Q: The target is an Hpt domain-containing protein from Lachnospiraceae.

Target sequence: MTVQELYAAIGDYEEAKKRLMSDKLIAKFVVKFPADPSYGQLMEAWEKEDSDGIFRAAHTLKGVSANLALTSLFEPVDQITEAYRSGQEERRAEVDLSALIQEIQMKYQDTVGAIREFEKTL

Starting minibinder: SIEELREELYAMIREIRENSKDIDDDFIRLLQRLRRRVRNSGSEEELEELRDFLRMLLKYVRFDEEEEEEEEED

Modelled complex:
């Protein structure tokens, strides 16, 4: 499986090339994403109803998703980041947060699954 | 301040180079490009985005260092 084929499923290959310059560097860093703790930290904060923790973990996961051009995961993570940004309590009431978390969980599982399958072909 | 942020980013780039084993030409070129963007940017927003990117790079190269230490400890 090529880097381009992986990104067709999970993200934006052209953006990944722009940020990381080569397929070799993209592969080097994207395979480390499953070990990044920010998703687990987001899920833990969600279970604890820790609003500040949700924002911090989501903001980190958003940044990593953008940096690796994992645009499928980036989109719902950006939404939850903005919903928990300080001063946005009214916006949170307008968003179905549970549905958004479920979308994040689904996109994360798909993204990590694809990356792990890609890693096996290296 | 923007200047404090710029200095933080230079330090991160240095740390990434110091923590990277067997750094290849492509990675050197990436770090050189990032250093130029840090030097030339007048945008605090861009520098904050670069900080997030450099934080990820530093964290992820350290994963490699940890793996090598485990292999040497058989």
């Amino acid at each position: 499986m090529t880097v381009q084929e992986l990104y067709a499923a999970i993200g934006d290959y052209e953006e990944a090339k722009k940020r990381l310059m080569s397929d070799k560097l993209i592969a080097k860093f994207v395979v480390k994403f499953p070990a990044d703790p920010s998703y687990g930290q987001l899920m833990e904060a969600w279970e604890k109803e820790d609003s500040d923790g949700i924002f911090r973990a989501a903001h980190t996961l958003k940044g990593v998703s953008a940096n690796l051009a994992l645009t499928s995961l980036f989109e719902p993570v950006d939404q939850i980041t903005e919903a928990y940004r300080s001063g946005q309590e009214e916006r949170r009431a307008e968003v179905d947060l549970s549905a958004l978390i479920q979308e994040i969980q689904m996109k994360y599982q798909d993204t990590v699954g694809a990356i792990r399958e890609f890693e096996k072909t290296l | 301040s923007i200047e404090e942020l710029r200095e933080e980013l230079y330090a991160m780039i240095r740390e990434i180079r110091e923590n990277s084993k067997d750094i290849d030409d492509d990675f050197i070129r990436l770090l050189q490009r990032l250093r130029r963007r840090v030097r030339n940017s007048g945008s605090e927003e861009e520098l904050e985005e670069l900080r997030d990117f450099l934080r990820m790079l530093l964290k992820y190269v350290r994963f490699d260092e940890e793996e090598e230490e485990e292999e040497e400890e058989d």

A: Every structure and outcome discussed here is a computed prediction, not a measurement.

Q: Call the best design so far the template. Would changing its aspartate 26 to glutamate be expected to raise or lower binding?

A: Lower it, most likely. Either side chain, on binder helix 2, hydrogen-bonds to target Ser22 and rests against Leu25. But the binder shifts, losing contacts that include its Lys59 salt bridge to target Asp36, and its Arg37 approaches the like-charged target Arg19. That rearrangement may be the cost.

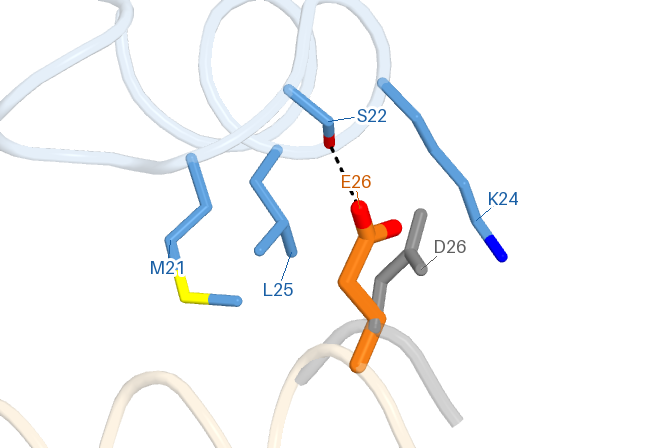
Aspartate 26 (gray) to glutamate (orange), with target residues including Ser22 and Leu25 in blue. Here and below, any dashes link polar atoms that lie close in one sampled model; the text goes by what most predictions agree on, which may be fewer bonds.

Q: Is the phenylalanine 27 to methionine mutant predicted to bind more strongly?

A: No, it appears comparable, so the template stays. Both side chains reach from helix 2 to target Leu25 and Phe29, suggesting that this nonpolar patch does not require an aromatic partner.

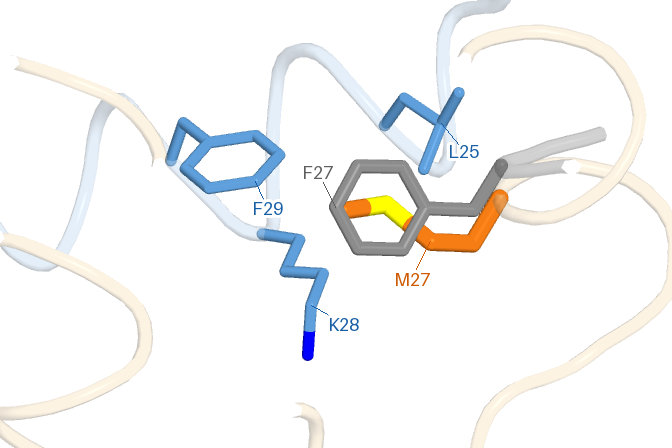
Phenylalanine 27 to methionine, with target Leu25, Lys28 and Phe29.

Q: If the leucine 30 to methionine mutant were built, would it beat the template?

A: Probably not; it is predicted to fall short. Methionine keeps leucine's contacts with target Met21 and Leu25 and adds Leu20. However, binder Arg33, a turn along helix 2, loses its hydrogen bond to the backbone of target Lys18. The longer side chain may disturb its neighbour.

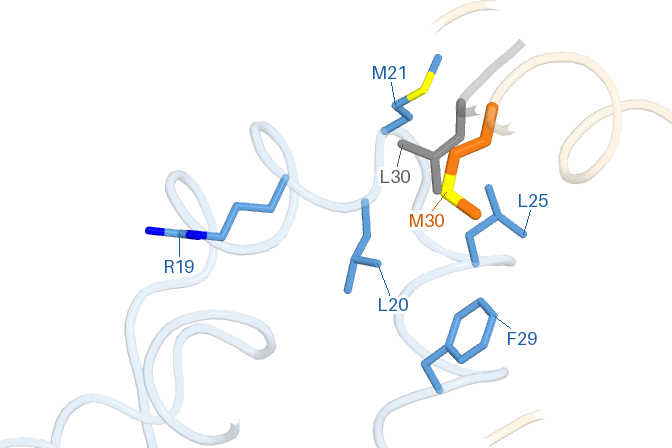
Leucine 30 to methionine, with target Leu20, Met21 and Leu25.

Q: Would you expect leucine 30 to isoleucine to destabilise the complex?

A: Yes, the predicted loss is large. Isoleucine also adds target Leu20, but the binder moves. Despite some new contacts, its Phe27 leaves target Leu25, its Met56 leaves target Asn67, and its Lys59 leaves target Asp36. Branching next to the backbone may fit poorly here.

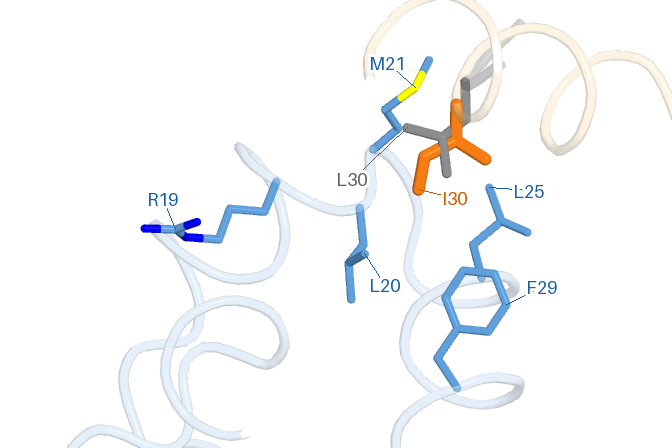
Leucine 30 to isoleucine, with target Leu20, Met21 and Leu25.

Q: Does phenylalanine 53 to tyrosine make a tighter or a looser binder?

A: Neither; predicted affinity matches the template, which stays. This helix 3 ring still lies against target Leu20 and Asn67, while packing against target Arg19 gives way to a hydrogen bond with its backbone. The exchange seems to be even.

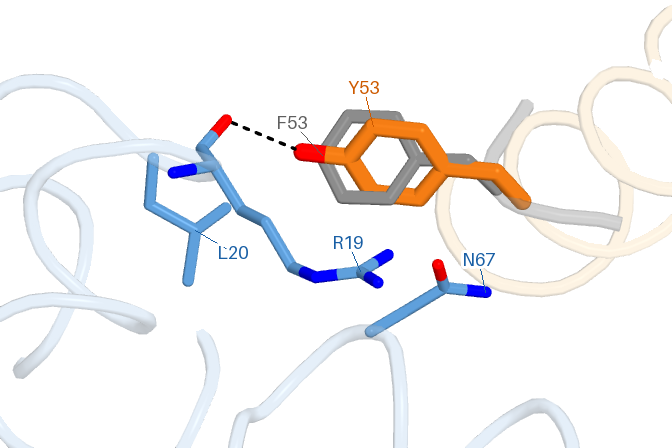
Phenylalanine 53 to tyrosine, with target Arg19, Leu20 and Asn67.

Q: Together, would aspartate 26 to lysine, leucine 30 to asparagine and methionine 56 to leucine raise or lower binding?

A: Lower it sharply, by the prediction. The mutant cannot be placed reliably on the target, so its contacts are unknown. It puts a positive charge near target Lys24, makes nonpolar binder position 30 polar, and reshapes the side chain that covered target Val64, Asn67 and Leu68. Any of these could contribute.

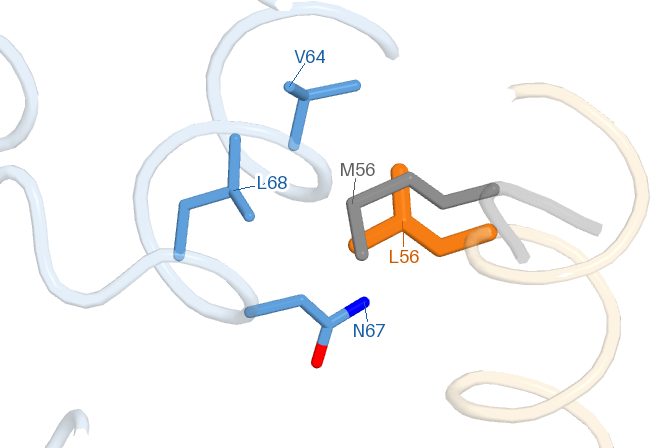
Methionine 56 to leucine, with target Val64, Asn67 and Leu68.

Q: Is a mutant with methionine 56 to glutamine, lysine 59 to glycine and tyrosine 60 to tryptophan predicted to bind more strongly?

A: No, it appears weaker. On binder helix 3, Gln56 only grazes target Val64 and Asn67, and Gly59 cannot form the salt bridge to target Asp36. Binder Trp60 keeps target Phe29 and Lys32 and reaches Leu68, but gives up Phe33 and the hydrogen bond to Asp36. Binder Val61 and Phe63 lose contacts too, and no single change can be blamed.

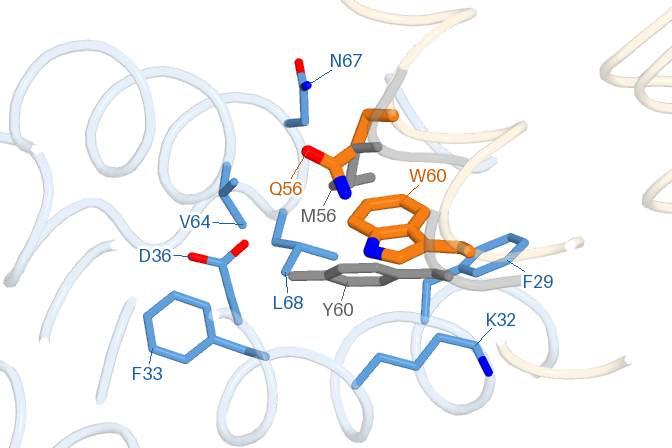
Tyrosine 60 to tryptophan and methionine 56 to glutamine, with target Phe29, Asp36, Val64 and Leu68.

Q: Would a mutant built with leucine 54 to alanine, aspartate 64 to glutamate and aspartate 74 to glutamine beat the template?

A: Most likely, yes; it is predicted to bind better and becomes the template. Binder Asp64 paired with target Lys32, whereas the longer Glu64 pairs with target Lys28 and lies along Lys32. Binder Glu67 now forms a salt bridge to that Lys32, and binder Leu30 gains target Leu20. Positions 54 and 74 have no lasting target contact before or after, but may still contribute.

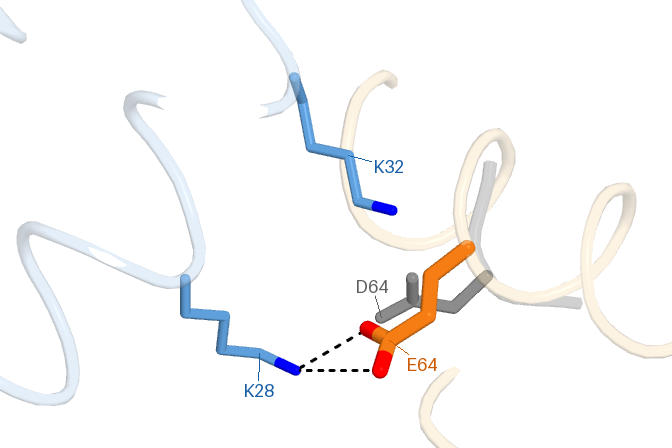
Aspartate 64 to glutamate, with target Lys28 and Lys32.

Q: Would you expect aspartate 24 to leucine to destabilise the complex?

A: Yes, severely, and no reliable bound arrangement is predicted. Binder Asp24 sits in a loop and forms a salt bridge with target Lys24, which leucine cannot do. Losing that pairing, or altering the loop, could explain the result.

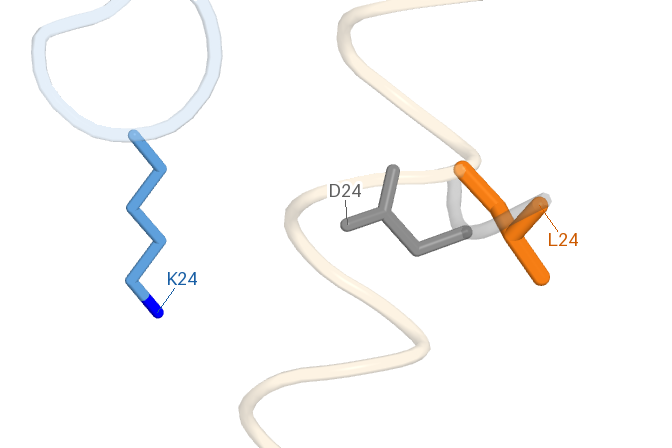
Aspartate 24 to leucine, with target Lys24.

Q: Is binding tighter or looser with aspartate 26, phenylalanine 53 and glutamate 64 all changed to glutamine?

A: Neither; predicted affinity is similar, and the template stays. Binder Gln26 keeps target Ser22 and Leu25 and adds Lys24. Binder Gln53 trades contact with target Leu20 for a hydrogen bond to the Arg19 backbone. Binder Gln64 loses the salt bridge and only brushes target Lys32. Gains and losses may cancel.

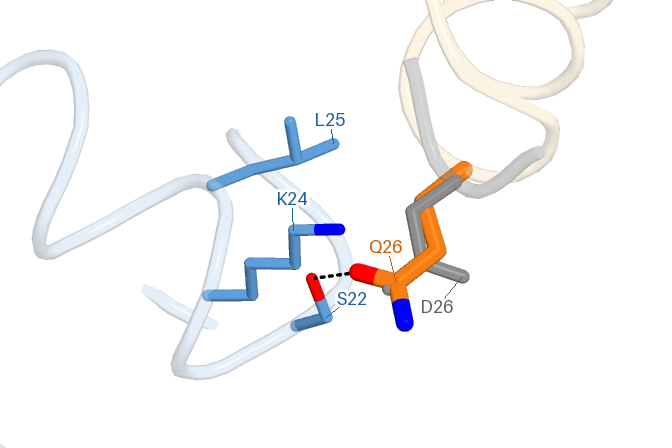
Aspartate 26 to glutamine, with target Ser22, Lys24 and Leu25.

Q: Should leucine 57 to methionine raise or lower binding?

A: Lower it, and the predicted drop is large. Both side chains touch target Phe29 from helix 3, so that contact does not explain it. Elsewhere, amid some new contacts, binder Asp26 loses target Ser22, binder Phe27 loses target Lys28, and binder Met56 loses target Asn67. Binder Arg37 also nears target Arg19. Leucine's shape may help seat both helices.

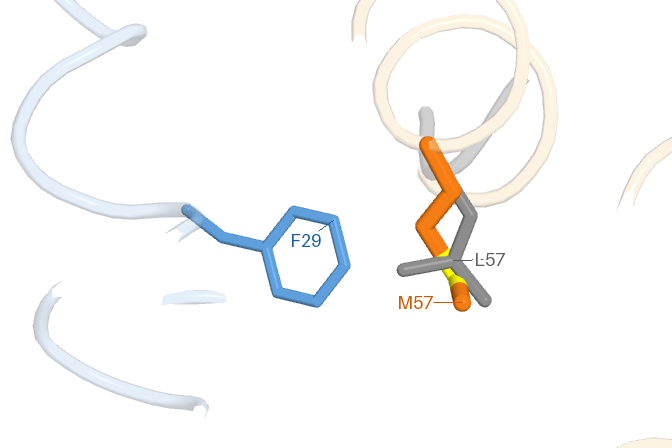
Leucine 57 to methionine, with target Phe29.

Q: Is stronger binding predicted for arginine 33 to phenylalanine, phenylalanine 53 to glutamine and phenylalanine 63 to methionine together?

A: No, it appears comparable, and the template stays. Binder Arg33 touched target Met21 and hydrogen-bonded to the backbone of Lys18 and Arg19; phenylalanine makes no lasting contact. Binder Gln53 bonds to that Arg19 backbone but leaves Leu20, and binder Met63 keeps only target Ala35. The contacts do not explain why these losses cost so little.

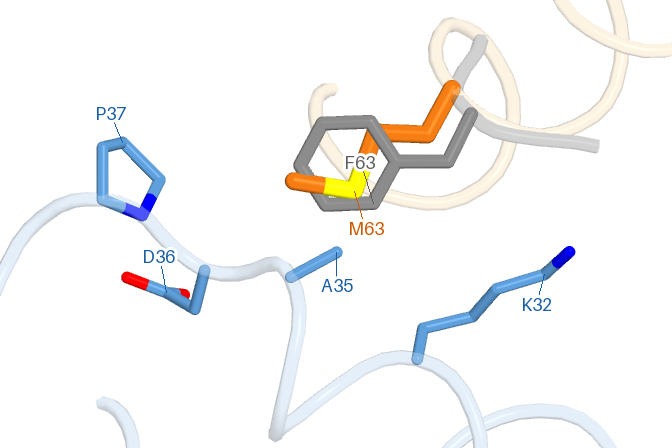
Phenylalanine 63 to methionine, with target Lys32, Ala35 and Asp36.

Q: If built, would the phenylalanine 27 to leucine mutant beat the template?

A: Probably not; they are predicted to be even, so phenylalanine stays. The smaller leucine holds on to target Phe29 but no longer reaches Leu25 or Lys28. That extra reach seems to add little.

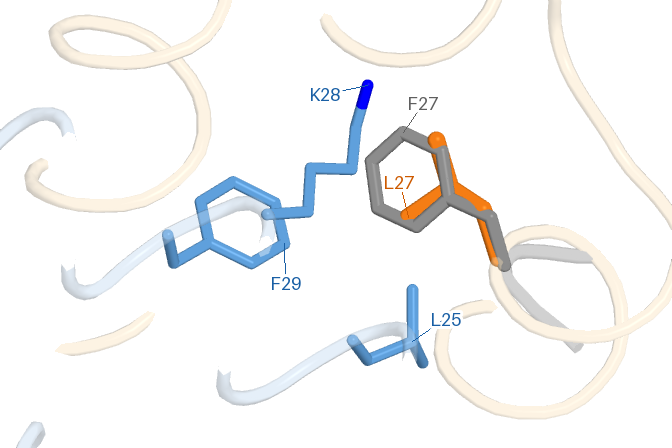
Phenylalanine 27 to leucine, with target Leu25, Lys28 and Phe29.

Q: Would aspartate 26 to lysine, arginine 33 to glycine and glutamate 64 to methionine destabilise the complex?

A: Yes, the modelled complex is much less stable. Binder Lys26 leaves target Ser22 and Leu25 for Met21. Binder Gly33 and Met64 disengage, removing the hydrogen bonds to the target backbone and the salt bridge to target Lys28. Packing also thins at binder Phe27, Leu30 and Met56. Losing several polar anchors at once may be responsible.

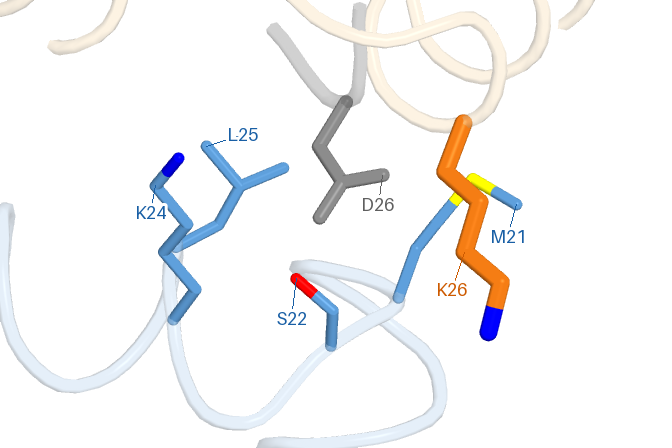
Aspartate 26 to lysine, with target Met21, Ser22, Lys24 and Leu25.

Q: Does changing glutamate 64 back to aspartate give a tighter or a looser binder?

A: Neither; predicted affinity matches the template, which keeps glutamate. Binder Asp64 pairs with target Lys32 instead of Lys28, and binder Glu67 loses its salt bridge. Either acid seems to serve, so the earlier gain cannot be credited to Glu64 alone.

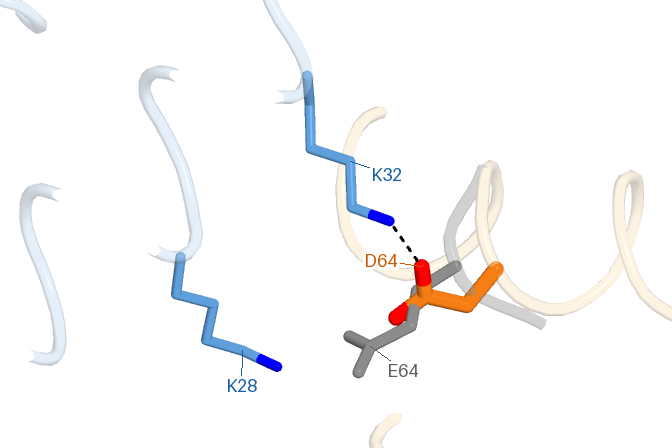
Glutamate 64 to aspartate, with target Lys28 and Lys32.

Q: Would arginine 33 to lysine, phenylalanine 53 to tyrosine and tyrosine 60 to phenylalanine be expected to raise or lower binding?

A: Lower it, most likely. Binder Lys33 bonds to the target backbone at Lys18 but not Arg19, which binder Tyr53 picks up. Binder Phe60 keeps its packing and adds target Leu68, but lacks the hydroxyl that bonded to target Asp36. Binder Phe63 also loses target Lys32. Since Tyr53 alone was neutral earlier, positions 33 and 60 are the likelier causes.

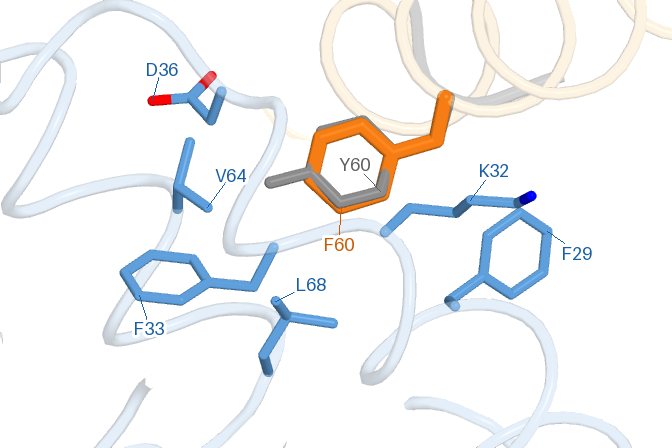
Tyrosine 60 to phenylalanine, with target Phe29, Lys32, Phe33 and Asp36.

Q: Is the phenylalanine 63 to isoleucine mutant predicted to bind more strongly?

A: Yes, it appears to, and it becomes the template. The ring on helix 3 touched target Lys32, Ala35 and Asp36, while isoleucine touches only Ala35. The contacts alone do not explain the gain, though a smaller side chain may sit more easily beside those charged residues.

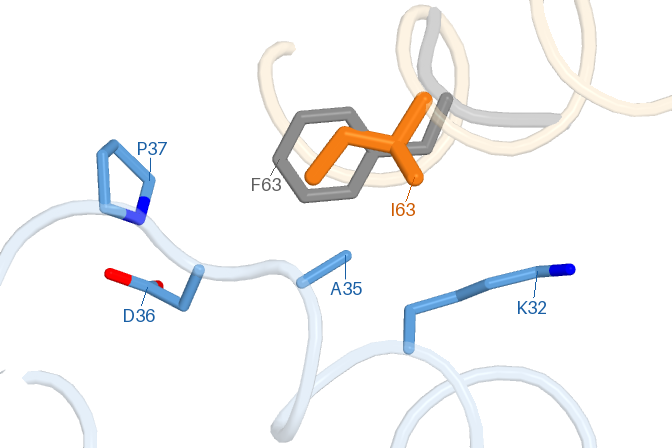
Phenylalanine 63 to isoleucine, with target Lys32, Ala35 and Asp36.

Q: Built on this template, would phenylalanine 53 to tyrosine beat it?

A: Probably not; predicted binding is even, and phenylalanine stays. Tyrosine keeps target Leu20 and Asn67 and again hydrogen-bonds to the Arg19 backbone. That bond may only repay the cost of taking the hydroxyl out of water.

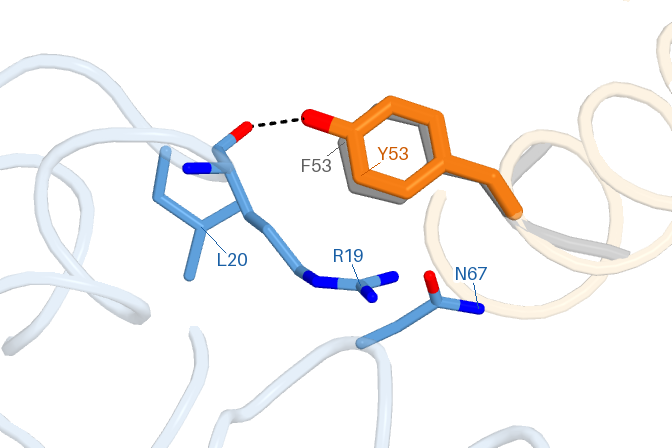
Phenylalanine 53 to tyrosine, with target Arg19, Leu20 and Asn67.

Q: Which design comes out best overall?

A: The one carrying leucine 54 to alanine, phenylalanine 63 to isoleucine, aspartate 64 to glutamate and aspartate 74 to glutamine. It is predicted to bind far better than the start, with a confidently modelled interface.

Its sequence: SIEELREELYAMIREIRENSKDIDDDFIRLLQRLRRRVRNSGSEEELEELRDFARMLLKYVRIEEEEEEEEEEQ

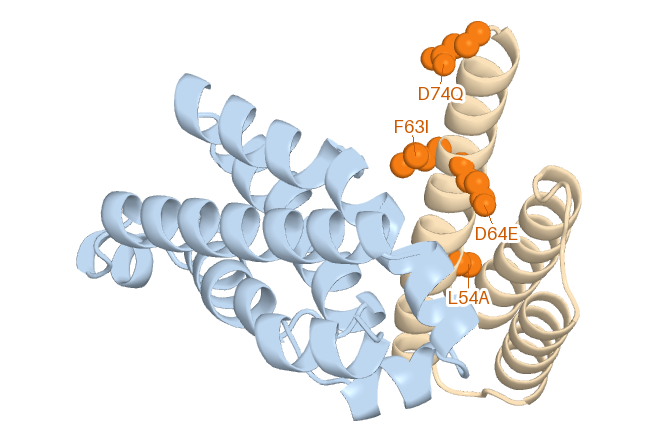
The final complex, with the target pale blue, the binder pale orange and side chains that differ from the start as orange spheres.

Q: What does this target want from a binder?

A: The predictions favor a closely fitted nonpolar centre. That means leucine at binder position 30 against target Leu20, Met21 and Leu25, and leucine at 57 against target Phe29. Binder Met56 covers target Val64, Asn67 and Leu68, and binder Tyr60 combines ring packing with a hydrogen bond to target Asp36, though both are changed only in combinations. Binder position 27 accepts phenylalanine, methionine or leucine, 53 accepts phenylalanine or tyrosine, and 63 does better with isoleucine than phenylalanine beside target Ala35.

Around that centre, they favor acids facing the target's lysines: binder Asp24 for target Lys24, and either acid at 64 for target Lys28 or Lys32. The best design also keeps its Asp26 on target Ser22, its Lys59 on target Asp36 and its Arg33 on the target backbone, although Arg33 is replaceable in one combination.

The predictions argue against reshaping binder Leu30 or Leu57, putting leucine at 24 or glutamate at 26, and removing several polar anchors together. Lysine at 26 is suspect too, since both mutants carrying it fare far worse.